# Nanobody variants against an IraD/Gp25-like protein

The target is an IraD/Gp25-like domain-containing protein from an unclassified Helicobacter.

Target sequence: MNQTINTQNNNNYKLSINENLNRIFKTKKYSIPLNPNFGLSYDWIDKPLTPETRLAITEEVQEQIRLYEPRLNIQNIAVGFEDSKLIISINSDYQVVL

Starting nanobody, numbered sequentially along the chain: DVQLVESGGGLVQPGGSLRLSCVASGFSFEVYNMGWVRQAPGKGLEWVSYINNQNNPTYADSVEGRFAISRDNAKNTLYLQMNRLKPEDTAVYYCAKEYQLKGEPDLENFLIAGQGTQVTVSS

The predicted pose of the binder on its target:
């Protein structure tokens, strides 16, 4: 008898979109051995927010949402700061503070 | 820290116009949804107008058609063009920054950090 029936698939839809975006964006790539692509690289966390860095963050965010938050249809991604913290906003409706 | 500095208020006759400005600093203005709230003498705060970070405006019923909100992200400045002013528009007007993005006007989710600007509509 298999007692390892995976209930994680059912839990994917228990998180609100905002909760799941927080989970995704606050996870560093390669920190989950069985899913090393999950999360953001964080290669940019202590660097100036140049156009190249904004683009890199935007591309990572788009990929991660496409893979791990399919309830969202991305219309806009904005990257900026408040109080020296990186802010990522999605569709004017969602934000994650890193 | 977040700073919001309102200006452009004054005394105007009914039917007149004013343009309010709010200069913001301490955050990436272009990331956040912004709005205007007002407080008439002896009354509570009232939501006036809201503009999201994609430049889509929303208005309270009492001002729709008469007021126009806009933003200039390059200048970190929020505007409110007020036309056909009425005595009931008399209030202190505050610039407001959405505290946590929700995509809807919610007074409990606005940060007001400035002194406001007085608008008085009287003959």

All structures and effects on binding described here are computed predictions, not measurements.

## CDR1 and CDR3 along the target's strands

The first design changes binder Asn33 to Ser, in CDR1, and is predicted to bind worse. Asn33 hydrogen-bonds to the backbone of target Ser92, whereas the mutant cannot be placed on the target with confidence. Serine is also polar, but may be too short to make that bond. The starting sequence remains the baseline, the best design so far.

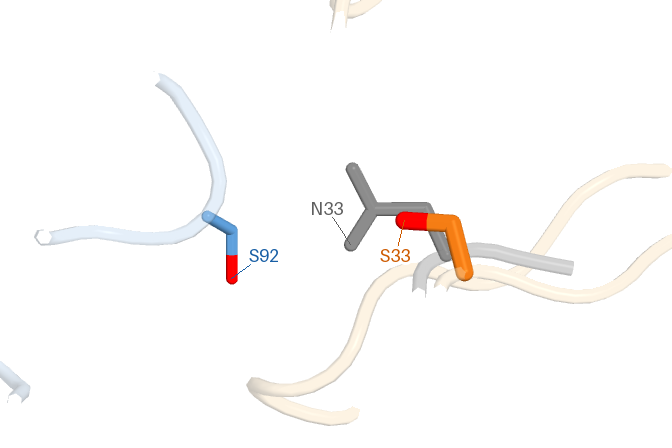
Binder Asn33 to Ser beside target Ser92, with the old side chain gray, the new one orange and the target blue. Throughout, dashed lines are the polar contacts of just the one model drawn; the description keeps to bonds found in a majority of the models.

Mutating Lys102 to Gly in the binder's CDR3 decreases predicted affinity. The lysine only grazes target Ser92 and Asp93, yet without it the modelled complex becomes uncertain. Such light contacts do not explain the loss, though glycine could make the loop too flexible.

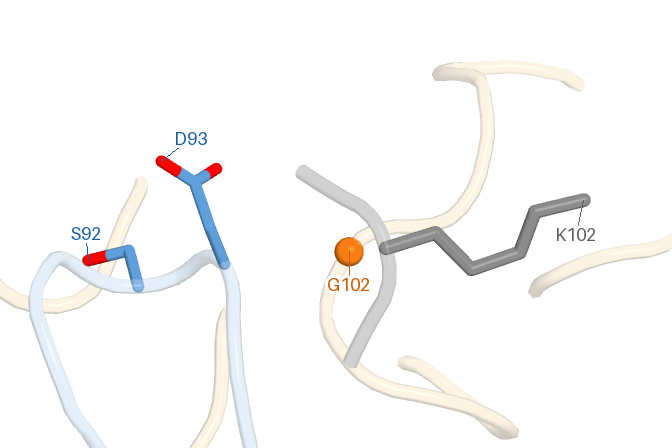
Binder Lys102 to Gly, with target Ser92 and Asp93.

Next door, binder Leu101 to Asn produces a large increase in predicted affinity. Leucine lies against target Ser92, Tyr94 and Gln95. Asparagine trades that packing for a hydrogen bond to target Ser89 and keeps the backbone hydrogen bond to Gln95. Binder Tyr32 also gains packing and a hydrogen bond with target Gln95. A compact amide appears to suit this polar patch better than a hydrocarbon does, and Asn101 enters the baseline.

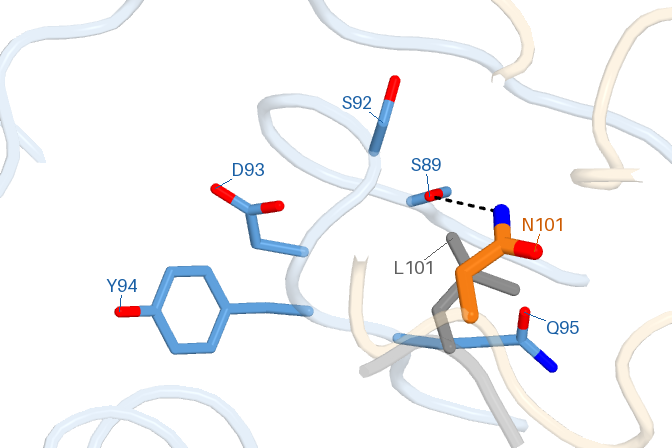
Binder Leu101 to Asn among target Ser89, Ser92, Asp93, Tyr94 and Gln95.

On this new baseline, binder Tyr32 to Ser has a strongly negative predicted effect. The tyrosine hydrogen-bonds to target Glu82 and Gln95 and rests against both, as well as Ile87. With serine, no reliable binding arrangement emerges, probably because so short a side chain cannot span these residues.

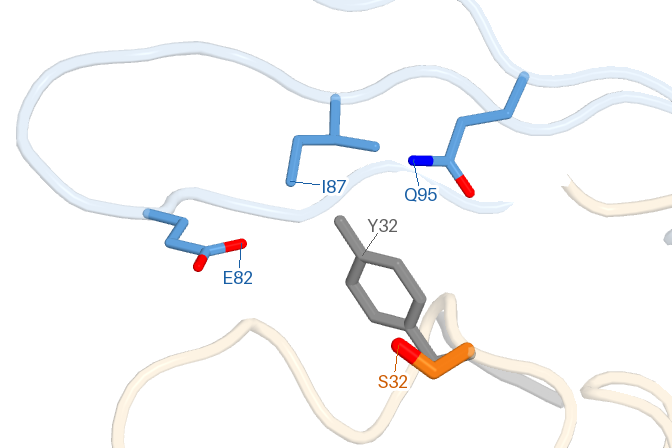
Binder Tyr32 to Ser, with target Glu82, Ile87 and Gln95.

The design with binder Tyr99 changed to Phe is predicted to bind worse. Either ring makes only marginal contact with target Gln95, so the contacts offer no reason why losing the hydroxyl matters. Tyr99 stays.

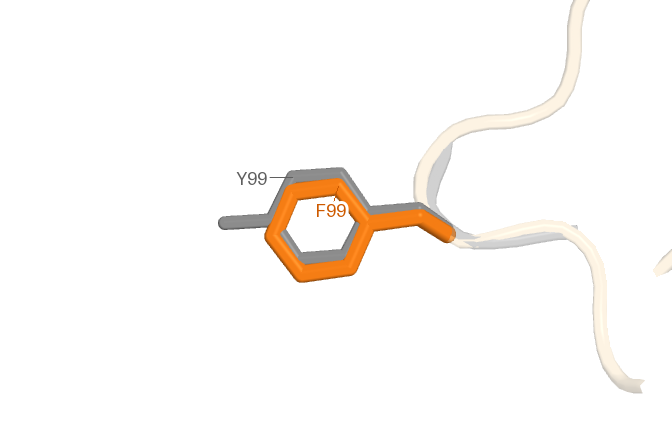
Binder Tyr99 to Phe, with no target residue near enough to draw.

Predicted affinity decreases sharply when binder Val31 is mutated to Tyr. In the baseline, valine sits against Ala78 and Val79 on a target strand, while the mutant has no dependable position on the target. This nonpolar patch seems to have room for a small branched side chain but not for a large aromatic ring.

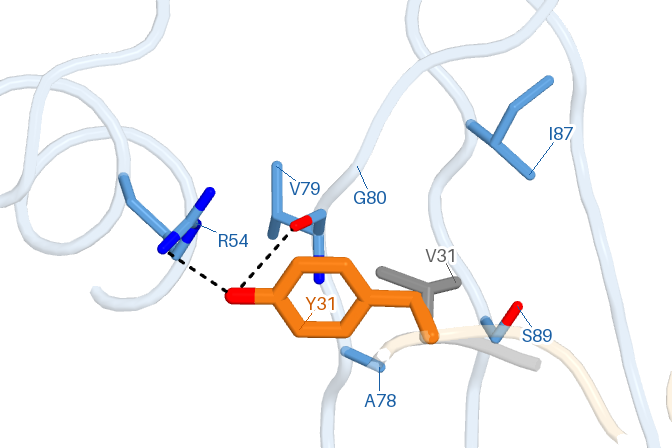
Binder Val31 to Tyr among target residues including Ala78, Val79, Gly80 and Ile87.

Changing binder Tyr32 to Lys has a positive predicted effect. Lysine gives up the ring's packing but still hydrogen-bonds to target Gln95, and it forms a salt bridge with target Glu82. Binder Val31 also comes to rest on target Ile87. Comparison with the serine variant suggests that this position needs length and a polar tip more than a ring, with positive charge an advantage beside the glutamate. Lys32 joins Asn101 in the baseline.

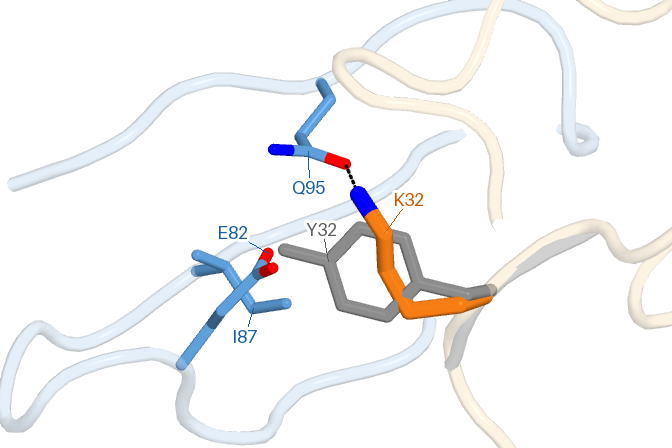
Binder Tyr32 to Lys, with target Glu82, Ile87 and Gln95.

## CDR2 and CDR3 near target Ser92, Gln95 and Glu82

In CDR2, binder Asn53 to Leu gives a design predicted to bind much worse. Asparagine lies against target Ser92 and hydrogen-bonds to it. Leucine keeps the packing but can bond only through its backbone. Elsewhere, binder Gln54 shifts its hydrogen bond from target Ser92 to Gln75, and binder Asn101 loses its backbone bond to target Gln95. Binder Val31 gains contact with target Val79 and a backbone bond to Ser89, apparently too little to compensate. A nonpolar side chain here seems to disturb the surrounding polar network, and Asn53 is retained.

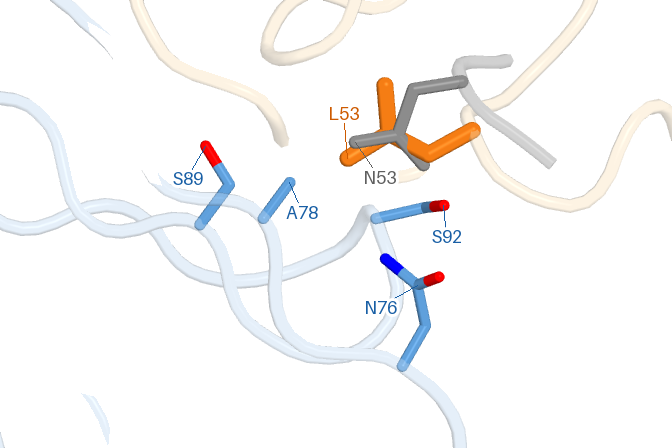
Binder Asn53 to Leu, with target Asn76, Ala78, Ser89 and Ser92.

The predicted effect of binder Gln100 to Gly is strongly negative. Although the glutamine only brushes target Gln95 in the baseline, the mutant yields no convincing complex. Direct contact does not account for a change this large. As at position 102, glycine may loosen the stretch of CDR3 that presents Asn101.

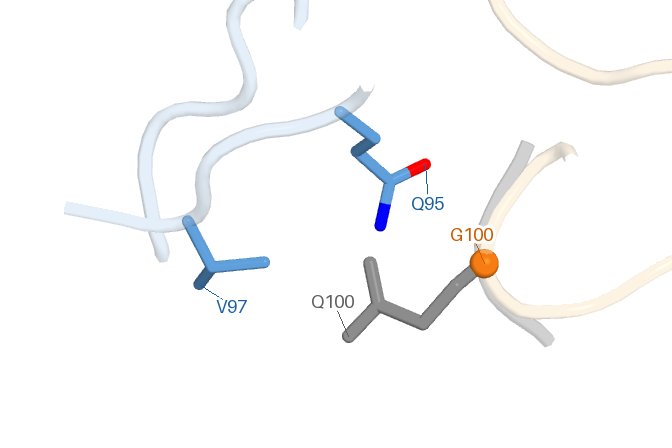
Binder Gln100 to Gly, with target Gln95 and Val97.

Farther along CDR3, mutating binder Leu111 to Gln increases predicted affinity. Leucine has no consistent contact with the target, and glutamine just reaches target Glu82. An amide may be a better neighbor for that charged residue, although the contact is too faint to establish the cause. The baseline now carries Lys32, Asn101 and Gln111.

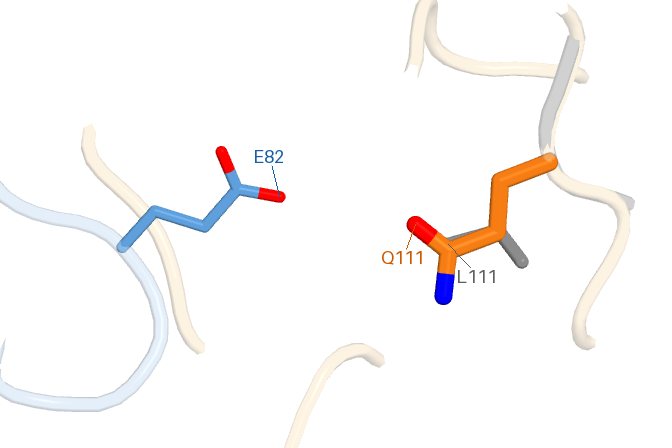
Binder Leu111 to Gln beside target Glu82.

With binder Gly103 changed to Phe, the design is predicted to bind far worse. Glycine's backbone hydrogen-bonds to the backbone of target Ser92. Phenylalanine loses that bond and leans on target Asp93 instead, and a ring against a carboxylate is probably a poor exchange.

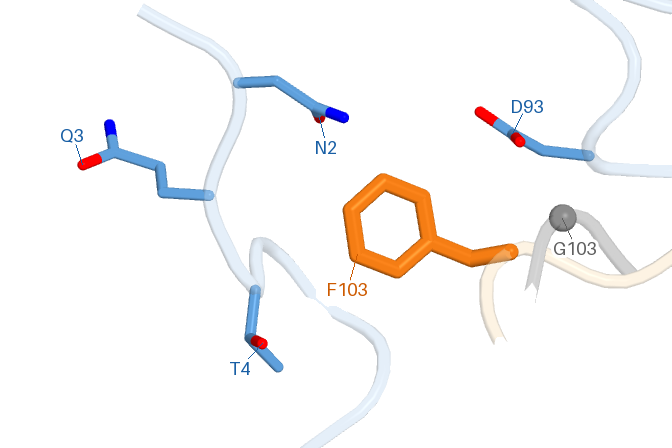
Binder Gly103 to Phe, with the old binder laid onto the new pose and target Asn2, Gln3, Thr4 and Asp93 drawn.

Binder Gly103 to Gln also decreases predicted affinity greatly. Glutamine both contacts and hydrogen-bonds to target Asp93, but the backbone bond to target Ser92 again disappears. Since an aromatic and a polar side chain fare alike, the likely requirement is glycine's small size or conformational freedom, which would let the backbones meet. Gly103 stays.

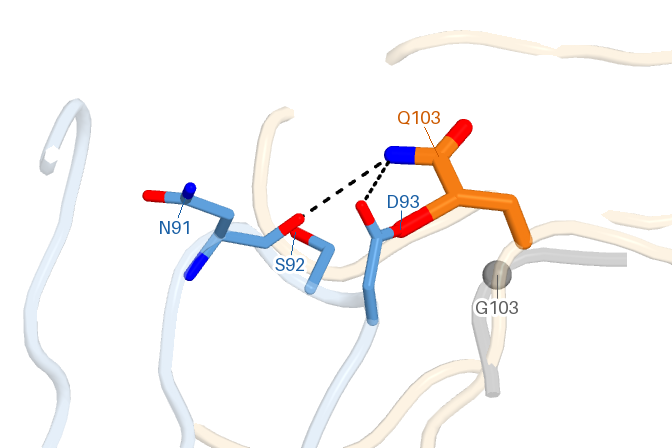
Binder Gly103 to Gln, with target Asn91, Ser92 and Asp93.

Back in CDR2, binder Asn52 to Tyr has a large negative predicted effect. Both residues sit against target Ser92, but with tyrosine present, binder Asn53 no longer does. The bulky ring may displace its neighbor while adding nothing useful of its own.

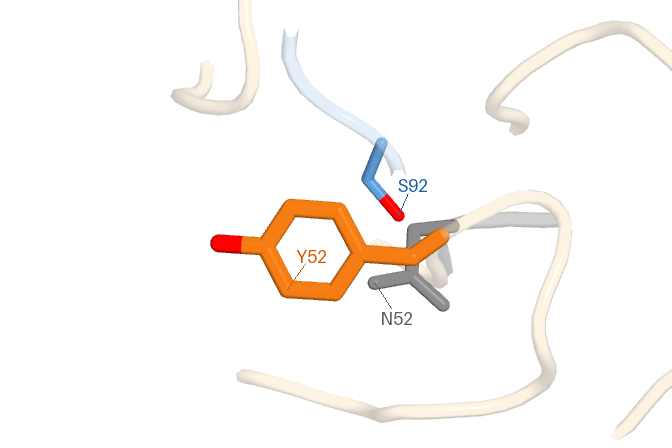
Binder Asn52 to Tyr beside target Ser92.

## CDR1 beside target Arg54 and the Phe81 strand

Shortening binder Glu30 to Asp decreases predicted affinity. Glutamate forms a salt bridge with Arg54 on a target helix, whereas aspartate scarcely reaches the arginine. The charge is unchanged, so the missing methylene group is the probable cause: a salt bridge depends on reach as well as charge.

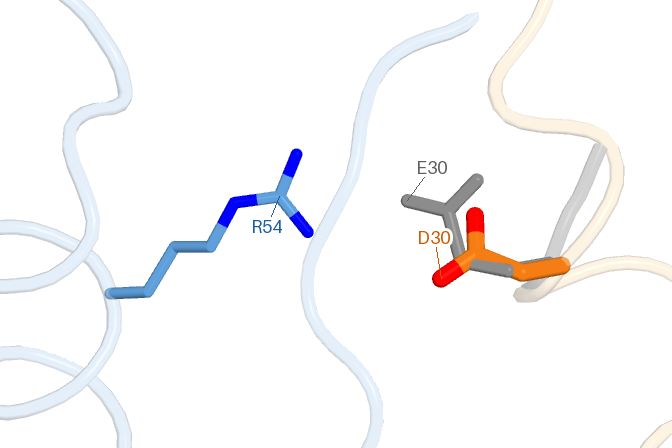
Binder Glu30 to Asp beside target Arg54.

Mutating binder Gly26 to Trp leaves predicted affinity essentially unchanged. Glycine lightly touches target Asp83, and tryptophan finds no lasting partner, although binder Lys32 gains packing against target Glu82. The position seems peripheral enough to tolerate bulk without profiting from it. The baseline keeps Gly26.

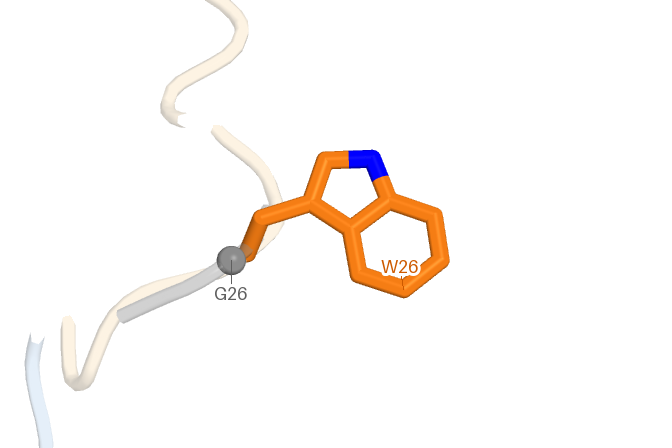
Binder Gly26 to Trp, with no target residue near enough to draw.

The design that changes binder Ser28 to Met is predicted to bind much worse. Serine nestles against target Gly80 and hydrogen-bonds to the backbone of target Phe81 through both its own backbone and its side chain. With methionine, the binder's placement is uncertain. The longer side chain lacks the hydroxyl and may also hold the backbones apart.

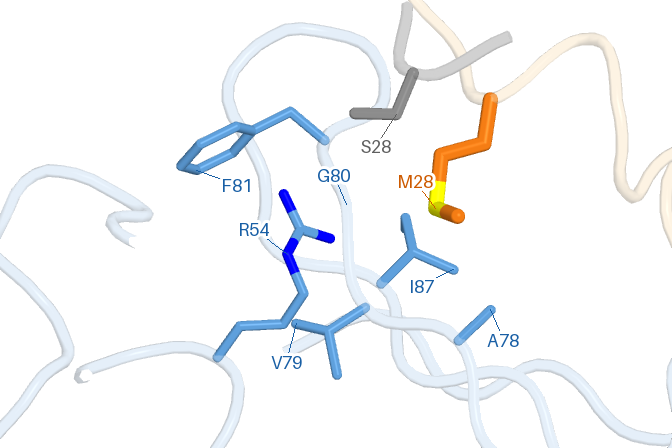
Binder Ser28 to Met among target residues including Arg54, Gly80, Phe81 and Ile87.

## CDR3 at target Ser89

For binder Asn101 to His, the predicted effect is strongly negative. Asparagine provides the hydrogen bond to target Ser89 and the backbone bond to target Gln95, while the histidine variant gives no trustworthy model of the complex. Histidine can form hydrogen bonds too, but its larger, rigid ring may not fit the same geometry.

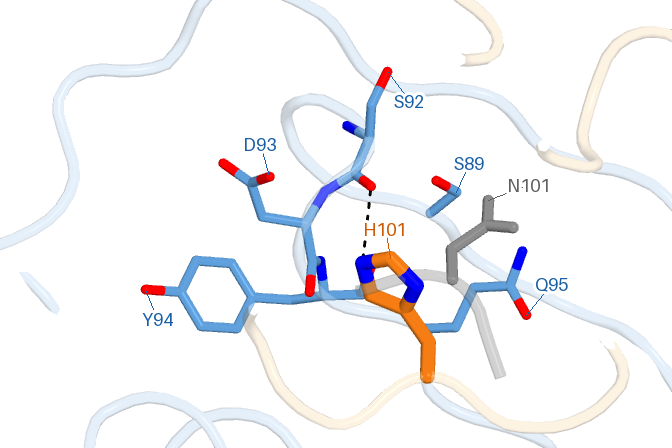
Binder Asn101 to His among target Ser89, Ser92, Asp93, Tyr94 and Gln95.

Changing binder Asn101 to Met likewise brings a steep decrease in predicted affinity. No well-defined complex is obtained, and methionine has no amide to offer target Ser89. Leucine, histidine and methionine all rank far below asparagine here, which suggests that the site needs compactness and hydrogen bonding together.

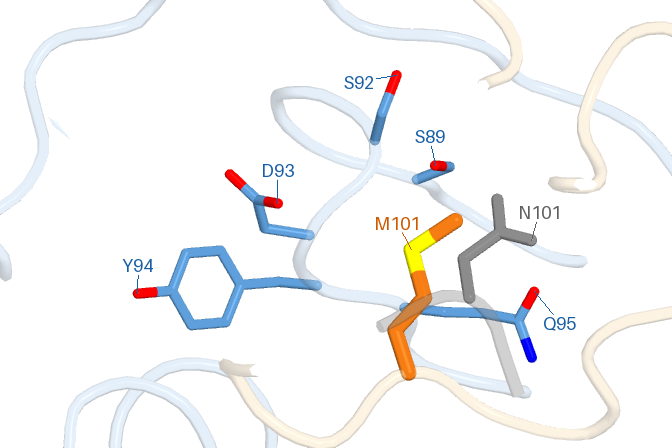
Binder Asn101 to Met among target Ser89, Ser92, Asp93, Tyr94 and Gln95.

## The interface as a whole

The highest-ranked design combines Tyr32 to Lys, Leu101 to Asn and Leu111 to Gln. It is predicted to bind far better than the starting nanobody, and its interface is modelled with confidence.

Final sequence: DVQLVESGGGLVQPGGSLRLSCVASGFSFEVKNMGWVRQAPGKGLEWVSYINNQNNPTYADSVEGRFAISRDNAKNTLYLQMNRLKPEDTAVYYCAKEYQNKGEPDLENFQIAGQGTQVTVSS

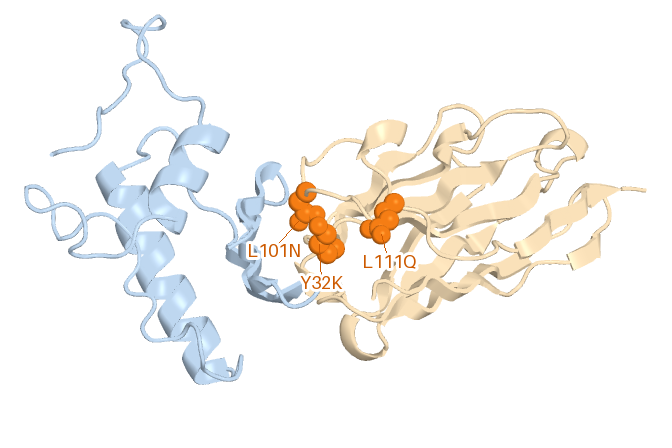
The whole final complex, with the target pale blue, the binder pale orange and the side chains that differ from the start as orange spheres.

The predictions favor a largely polar binder with long charged side chains opposite the target's charges. Binder Glu30 pairs with target Arg54, and binder Lys32 and Lys97 pair with target Glu82, although Lys97 is not varied in this series. Against the target's strands, small residues are preferred: binder Ser28 bonds to the backbone of target Phe81, and binder Val31 supplies nonpolar contact with target Ala78 and Ile87.

Around target Ser89, Ser92 and Gln95, the predictions favor amides. Binder Asn33, Asn52 and Asn53 gather at target Ser92, and binder Gly103 meets its backbone. Binder Asn101, the source of the largest predicted gain, links target Ser89 and Gln95, and in the final model binder Gln100 also hydrogen-bonds to that glutamine. Tyr99, Lys102 and Gln111 of the binder are preferred over the alternatives tried, for reasons their light contacts leave open.

The changes to avoid, according to these predictions, are added bulk at binder positions 28, 31, 52, 101 and 103, nonpolar replacements for Asn53 or Asn101, glycine at 100 or 102, and side chains at 30, 32 or 33 that are too short to reach their partners.